Scientist: One tyrosine on a helix of the target, a phage-associated protein from Sphingobacterium, touches all three binding loops of the starting nanobody. Here are the two chains.

Target: MKFDIFEYFIFKSLIHLQTNGKDNDLSILKCVKLCFFFSTVEDEEGDSLLETFNDIYAMPLGHVEASIYSAMKNDNYRFFSFDRVKTSLKVDRLSFDNFDQEIKIIVDRKFQILLTKNPNLLFMSAYDLVELSHQWFSWRYFYSEAKKNSLLKMKIPTEVVKTENKIYLF

Starting nanobody: QVQLQESGGGLVQAGGSLRLSCAASGYTDSLYEMGWYRQAPGKEREFVAAIFRNGGTDYADSVKGRFTISRDNAKNTVYLQMNSLKPEDTAVYYCAAVLFYEIDPFYWGQGTQVTVSS

The two are predicted to dock like this:
């Protein structure tokens, strides 16, 4: 479920860039940053995707969902491959016809909420997305704790991300 | 693709000073964070200091007030000014860099020995 939700979110993101005349700049880093912000948006009931995207670490370049990132490194997605420049299609034709309709509904709704929070989020550079992520208490606190313990990263408790003040704009 | 070259290590008496330098070469336009770690014999590597692209700094508690990290962006060089040195500061000091386009790799220098005698 997590990986299908992410891959469909990437599809929605590519279409959004294309329909707005933007180049495909969905690098690994940008995808991981967007995944974080996407996972945190709350619907009208207050529900986010953080129970699904619950493997989040504070790393030097911001929040990283480790299983999502690991699957990118291992080329374990169905439709897309990722490199430091962009997202590429690795199948001859892209089709979500056999995709679970519940996933499409969830992603479509959360994607629209994300765009409501910041209509320009997908157009921001990866650098700006990193700097935005660094304003979150969850990153500031847990990355500082990692350094105090001479670690390169630290897992962030899901409840911290769920309850902190959420920042989608500078 | 980034190479880090440390210099400035050596032998110094307690209470003395040293200045370490770390020059970055290669693919340096992507440098986001540079810093220093150290490892004493038989101990795990520990964080010393870092400087971010925006000029922000961070220090380990054990060195705060004695060590100062700084950066020359034109030269892609980071400095560690080490004052009031103690025998406990004896270690191999490693320069480290985080590149913007990669999420988890730290790049490391070969290290420079700092020895503080009493």
């Amino acid at each position: 479920m997590k990986f299908d939700i992410f891959e469909y979110f990437i599809f929605k993101s590519l279409i959004h860039l294309q329909t707005n005349g933007k180049d495909n700049d969905l690098s690994i880093l940008k995808c991981v940053k967007l995944c974080f912000f996407f996972s945190t948006v709350e619907d009208e009931e207050g529900d986010s995707l953080l129970e699904t995207f619950n493997d989040i670490y504070a790393m030097p370049l911001g929040h990283v969902e480790a299983s999502i990132y690991s699957a990118m490194k291992n080329d374990n997605y169905r439709f897309f491959s990722f490199d430091r420049v962009k997202t590429s299609l690795k199948v001859d034709r892209l089709s979500f016809d056999n995709f679970d309709q519940e996933i499409k509904i969830i992603v479509d709704r959360k994607f629209q909420i994300l765009l409501t929070k910041n209509p320009n989020l997908l157009f921001m550079s990866a650098y700006d997305l990193v700097e935005l992520s660094h304003q979150w208490f969850s990153w500031r606190y847990f990355y500082s704790e990692a350094k105090k313990n001479s670690l390169l990263k630290m897992k962030i408790p899901t409840e911290v991300v769920k309850t902190e003040n959420k920042i989608y704009l500078f | 693709q980034v190479q880090l070259q440390e210099s400035g290590g050596g032998l110094v008496q307690a209470g003395g000073s040293l200045r370490l330098s770390c020059a970055a070469s290669g693919y340096t336009d992507s440098l986001y964070e540079m810093g220093w770690y150290r490892q004493a014999p038989g101990k795990e590597r520990e964080f010393v200091a870092a400087i971010f692209r925006n000029g922000g700094t961070d220090y380990a508690d054990s060195v705060k007030g004695r060590f100062t990290i700084s950066r020359d962006n034109a030269k892609n060089t980071v400095y560690l000014q080490m004052n009031s040195l103690k025998p406990e500061d004896t270690a191999v000091y490693y320069c480290a860099a985080v590149l913007f386009y990669e999420i988890d790799p730290f790049y490391w220098g070969q290290g420079t020995q700092v020895t503080v005698s009493s």

Colleague: That is the target's Tyr127, numbering sequentially along each chain rather than by an antibody scheme. Nothing here is measured: structures and binding effects alike are computed. Each trial is compared with the template, the best design so far.

Scientist: Take Phe106→Tyr, in the nanobody's CDR3. The phenylalanine rests against the target's Pro60 and Leu152. What happens?

Colleague: Predicted affinity holds steady, so the template stands. Tyrosine keeps both contacts and adds a hydrogen bond to the backbone of Leu152. The ring probably does the useful work, since the extra bond brings no evident gain.

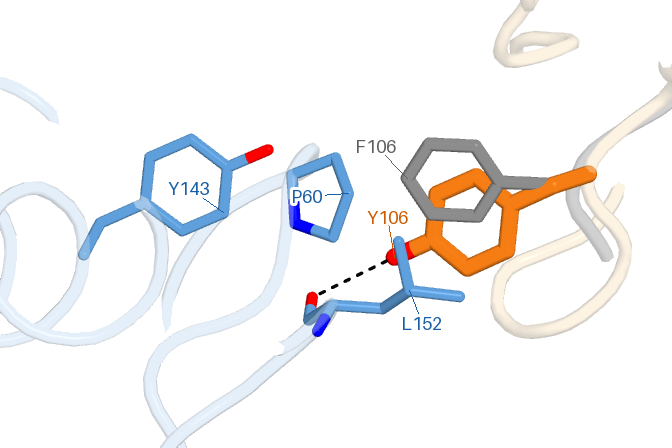
Phe106→Tyr beside Pro60, Tyr143 and Leu152, with the old side chain gray, the new one orange and target residues blue. In every panel, a dashed line is a polar contact in that particular model; some don't hold up in repeat predictions, and the text doesn't count them.

Scientist: What about Tyr27→Trp in CDR1, where the tyrosine has no consistent contact with the target?

Colleague: There is no real shift in predicted affinity, and the change is set aside. Tryptophan only grazes the target's Arg84, apparently too little for its larger ring to matter.

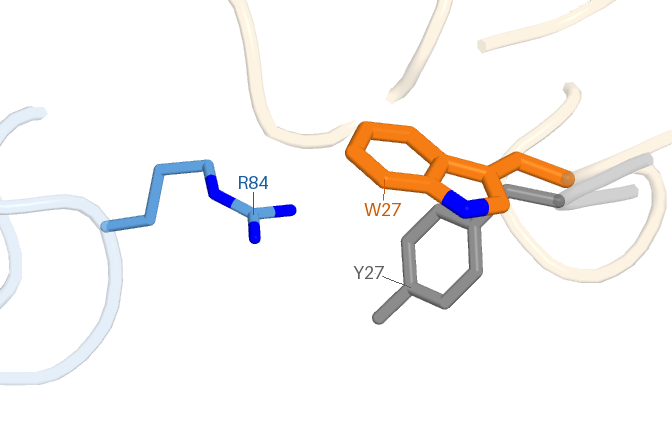
Tyr27→Trp with the target's Arg84.

Scientist: Suppose Phe106→Leu, at the ring lying against the target's Pro60 and Leu152.

Colleague: Predicted affinity falls sharply. The complex has no reliable modelled arrangement, so I can't describe new contacts. Leucine is hydrophobic too, but this spot may need the broad, flat face that phenylalanine and tyrosine share.

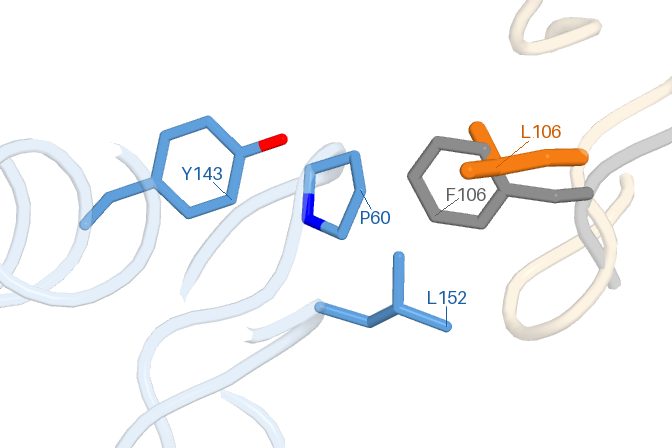
Phe106→Leu alongside the target's Pro60, Tyr143 and Leu152.

Scientist: Phe100 in CDR3 nestles among the target's Leu29, Ala126, Tyr127 and Val130. How does Phe100→His fare?

Colleague: It lowers predicted affinity. Histidine lies against Tyr127 and makes hydrogen bonds with it, including a backbone bond, but loses the other three contacts. Those polar bonds seem a poor exchange for covering a largely nonpolar patch.

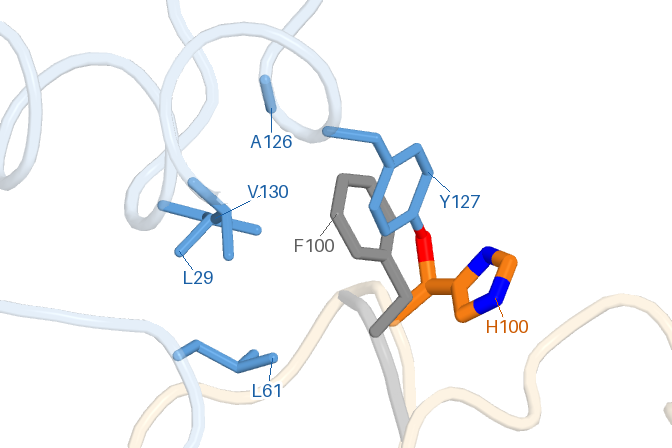
Phe100→His among the target's Leu29, Leu61, Ala126, Tyr127 and Val130.

Scientist: And Gly56→Asp in CDR2? The glycine makes no lasting contact with the target.

Colleague: Predicted affinity rises, and Asp56 enters the template. The aspartate has no regular partner on the target either, so contacts don't explain the gain. It might restrict the loop's flexibility or usefully alter the overall charge.

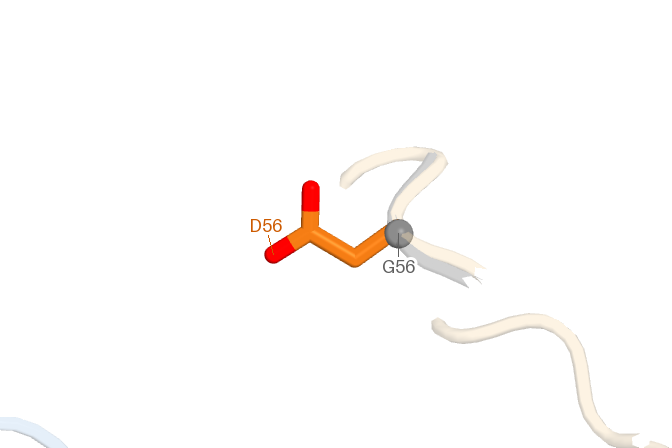
Gly56→Asp, with no target residue near enough to draw.

Scientist: Consider Phe100→Gln. In this template the ring touches the target's Leu29, Ala126 and Tyr127.

Colleague: The result is a steep fall in predicted affinity. Glutamine keeps only Tyr127. Its amide is well solvated in water and probably finds little compensation beside these nonpolar groups, so Phe100 stays.

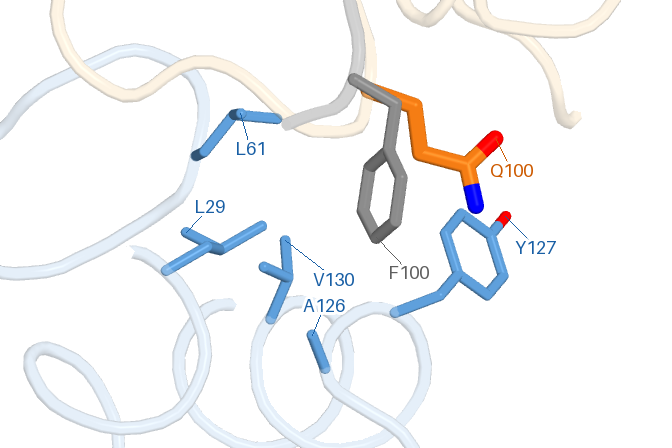
Phe100→Gln with the target's Leu29, Leu61, Ala126, Tyr127 and Val130.

Scientist: What does Phe106→Arg do, replacing the ring that meets the target's Pro60 and Leu152?

Colleague: Predicted affinity falls a long way, and no dependable binding geometry emerges. A flexible, charged side chain is presumably a poor partner for proline and leucine. Of the residues tried here, only the aromatic ones preserve the modelled interface.

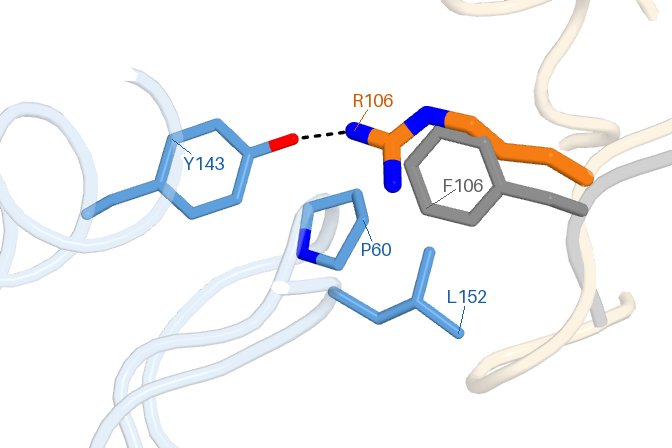
Phe106→Arg near the target's Pro60, Tyr143 and Leu152.

Scientist: Leu99, in CDR3, just brushes the target's Leu61. What comes of Leu99→Phe?

Colleague: A large fall in predicted affinity, so leucine remains. Phenylalanine makes the same glancing contact, but elsewhere the nanobody's Glu33 loses its hydrogen bond to the target's Tyr143. The bulkier ring may disturb how the loops fit together, which would let a residue with little direct contact matter a great deal.

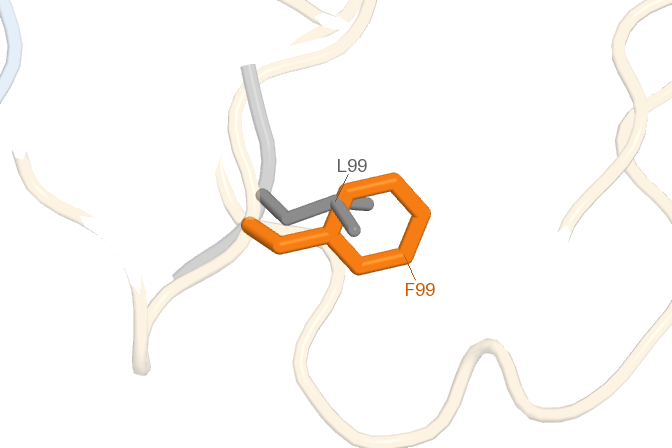
Leu99→Phe, with no target residue within drawing range.

Scientist: How about Phe100→Ser, in place of the ring against the target's Leu29, Ala126 and Tyr127?

Colleague: Predicted affinity falls, and the template is unchanged. Serine touches only Tyr127 and is probably too small and polar to cover the patch. It costs less than glutamine, though, so lost bulk can't be the whole explanation.

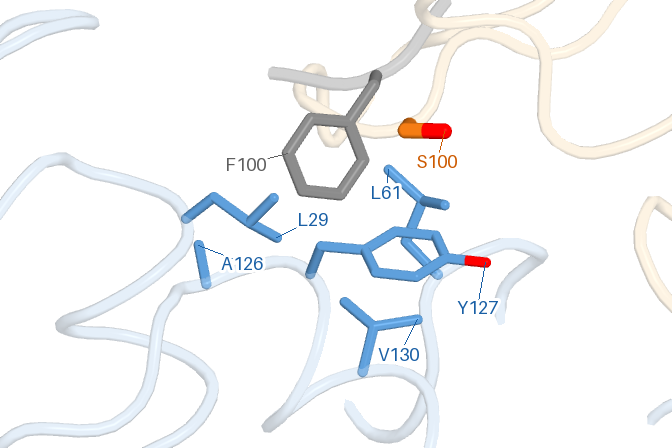
Phe100→Ser amid the target's Leu29, Leu61, Ala126, Tyr127 and Val130.

Scientist: Then Pro105→Thr. That CDR3 proline has no persistent contact with the target.

Colleague: This raises predicted affinity, and Thr105 joins Asp56 in the template. Threonine doesn't engage the target either, and the nanobody's Ile103 even loses contact with the target's Met59. The contacts don't account for the rise. Proline constrains the backbone, so replacing it may let the loop settle more comfortably.

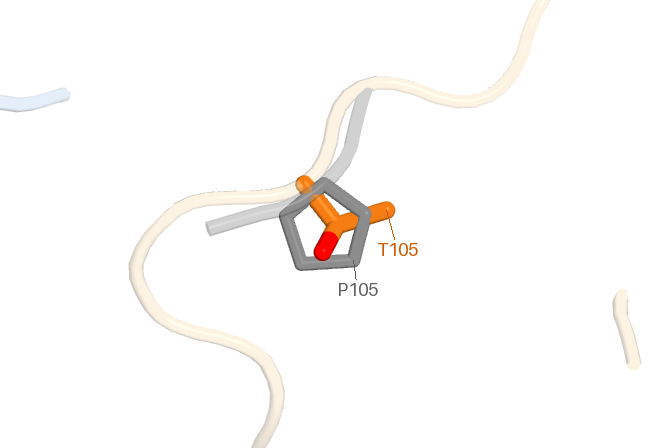
Pro105→Thr, with no target residue close enough to show.

Scientist: In CDR1, Asp29 lacks any regular contact with the target. What follows from Asp29→Ser?

Colleague: Predicted affinity stays about level, and Asp29 is kept. Serine finds no partner either. The nanobody's Ile103 regains the target's Met59, which suggests that this contact can come and go without deciding much.

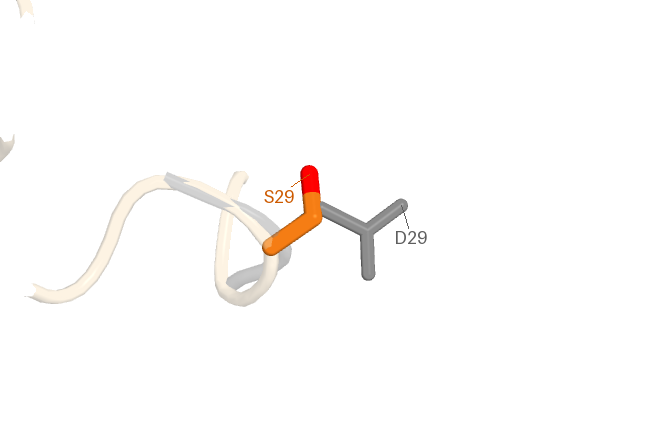
Asp29→Ser, with no target residue nearby to draw.

Scientist: Asn54 in CDR2 makes a hydrogen bond to the target's Glu131. What is the effect of Asn54→Asp?

Colleague: A fall in predicted affinity, so asparagine stays. Aspartate has nearly the same shape, but trades the amide that can donate a hydrogen bond for a negative charge close to Glu131. The lost bond and the repulsion probably both contribute. Aspartate is welcome two positions along, where it has no such close neighbor on the target.

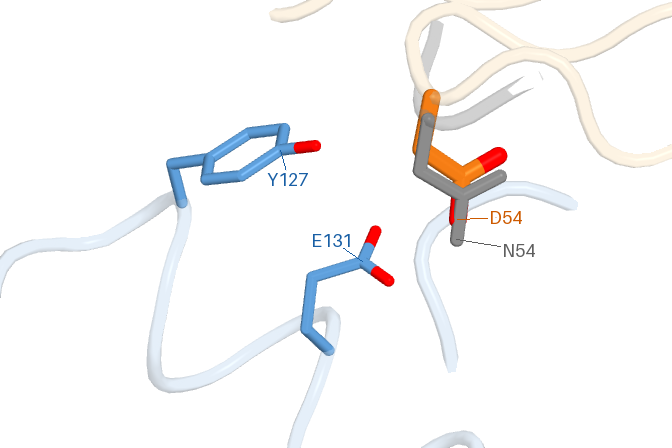
Asn54→Asp beside the target's Tyr127 and Glu131.

Scientist: And Phe100→Leu? Here the ring contacts the target's Leu29, Ala126, Tyr127 and Val130.

Colleague: Predicted affinity is essentially unchanged, and the template keeps phenylalanine. Leucine touches just Leu29 and Tyr127, yet it holds up where histidine, glutamine and serine do not. I infer that this position needs a sizeable hydrophobic side chain, which needn't be aromatic. The same substitution is very costly at position 106, so tolerance depends on the surroundings.

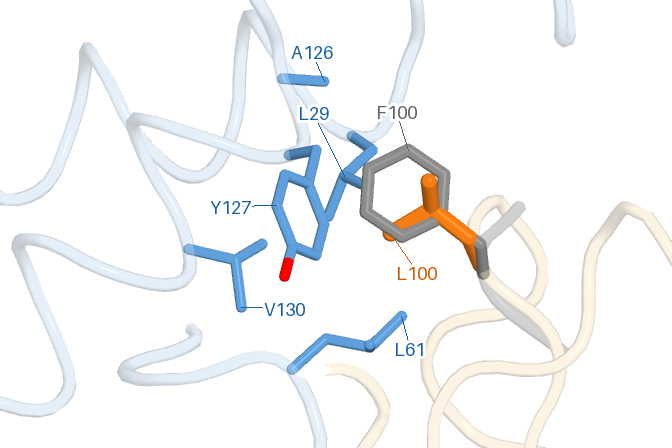
Phe100→Leu facing the target's Leu29, Leu61, Ala126, Tyr127 and Val130.

Scientist: Asp104 in CDR3 lies against the target's Tyr69, hydrogen-bonds to it and forms a salt bridge with the target's Lys73. What happens with Asp104→Met?

Colleague: Predicted affinity falls heavily, and aspartate is retained. Methionine touches the target's Met59 and Tyr69, but both polar interactions disappear. Extra hydrophobic contact apparently can't replace a carboxylate paired with a lysine and a tyrosine hydroxyl.

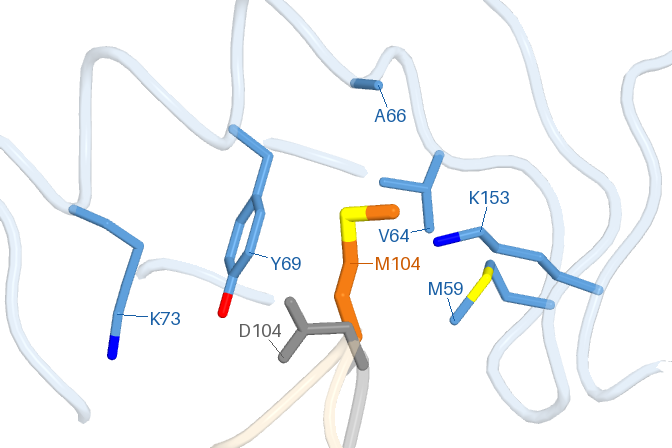
Asp104→Met with the target's Met59, Val64, Ala66, Tyr69, Lys73 and Lys153.

Scientist: What of Ser30→Arg in CDR1? The serine doesn't consistently touch the target.

Colleague: Predicted affinity rises, and Arg30 goes into the template. It sits near the target's Arg84, a like charge that would ordinarily repel it. Elsewhere, the nanobody's Glu33 now presses against the target's Tyr143, and Ile103 recovers the target's Met59. A small shift in the fit may help, but Arg30's own contacts don't explain the gain.

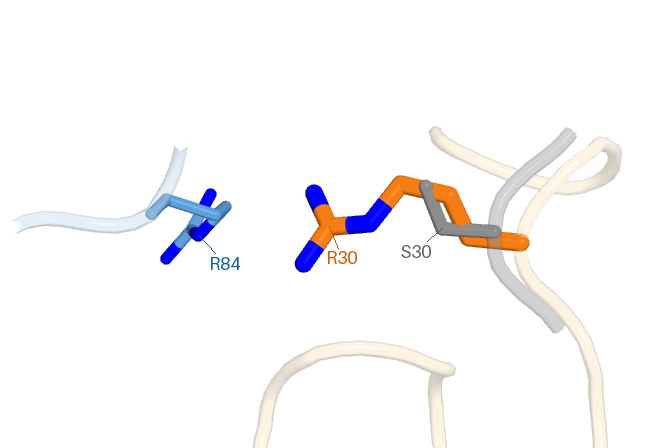
Ser30→Arg near the target's Arg84.

Scientist: Tyr32 in CDR1 lies against the target's Leu61, Tyr127, Val130 and His134, with hydrogen bonds to Glu131 and His134. How does Tyr32→Gly turn out?

Colleague: Predicted affinity falls, so tyrosine stays. Glycine keeps none of those contacts. The nanobody's Tyr37 gains a hydrogen bond to the target's Lys147, while its Tyr101 loses the target's Leu29. Tyrosine likely suits this spot because its ring covers nonpolar surface while its hydroxyl can reach polar neighbors.

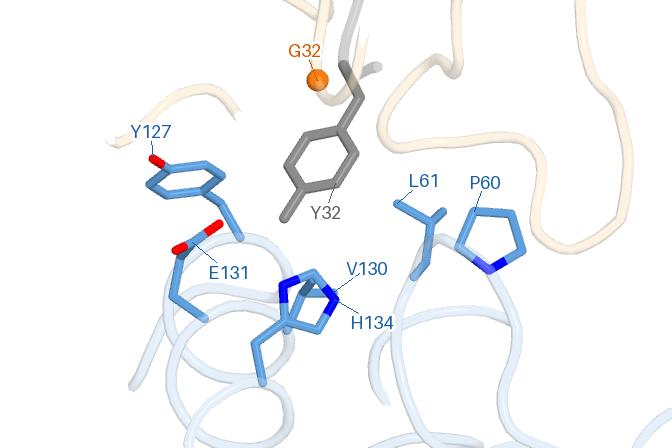
Tyr32→Gly with the target's Pro60, Leu61, Tyr127, Val130, Glu131 and His134.

Scientist: Which design is best overall?

Colleague: The one carrying Ser30→Arg/Gly56→Asp/Pro105→Thr. Its predicted affinity is far above the starting nanobody's, and its interface is modelled with confidence. All three changes replace residues that had no stable contact with the target, and their benefits appear indirect.

Final nanobody: QVQLQESGGGLVQAGGSLRLSCAASGYTDRLYEMGWYRQAPGKEREFVAAIFRNGDTDYADSVKGRFTISRDNAKNTVYLQMNSLKPEDTAVYYCAAVLFYEIDTFYWGQGTQVTVSS

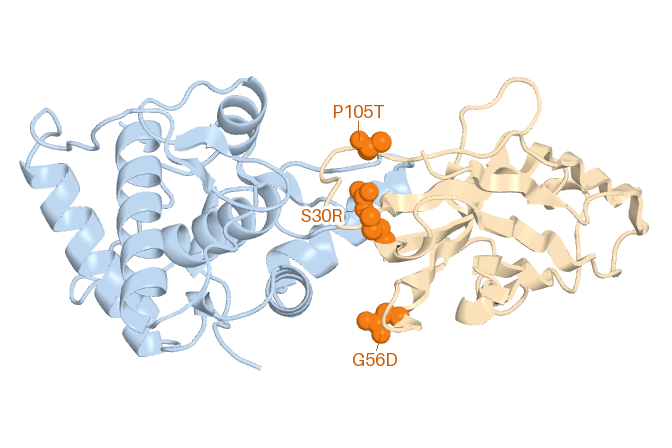
The whole final complex, with the target pale blue, the nanobody pale orange and side chains that differ from the start as orange spheres.

Scientist: So what does this target want from a binder?

Colleague: The predictions favor a sizeable hydrophobic side chain, phenylalanine or leucine, at binder position 100, against the target's Leu29 and Tyr127. At 106 they favor an aromatic ring, phenylalanine or tyrosine, over the target's Pro60 and Leu152. They also favor the binder's Tyr32 along the helix bearing Tyr127 to His134, its Asn54 as a hydrogen-bond partner for the target's Glu131, and its Asp104 opposite the target's Lys73 and Tyr69.

The modelled interface also includes the binder's Glu33 paired with the target's Tyr143 and Lys147, Ile103 in a hydrophobic patch, and framework aromatics against the target's Lys147 and Leu152, though no trial changes these. Away from the main contacts, the predictions favor Arg30, Asp56 and Thr105. They argue against polar residues at 100, leucine or arginine at 106, phenylalanine at 99, stripping the side chain from 32, giving up the carboxylate at 104, and placing a negative charge beside the target's Glu131.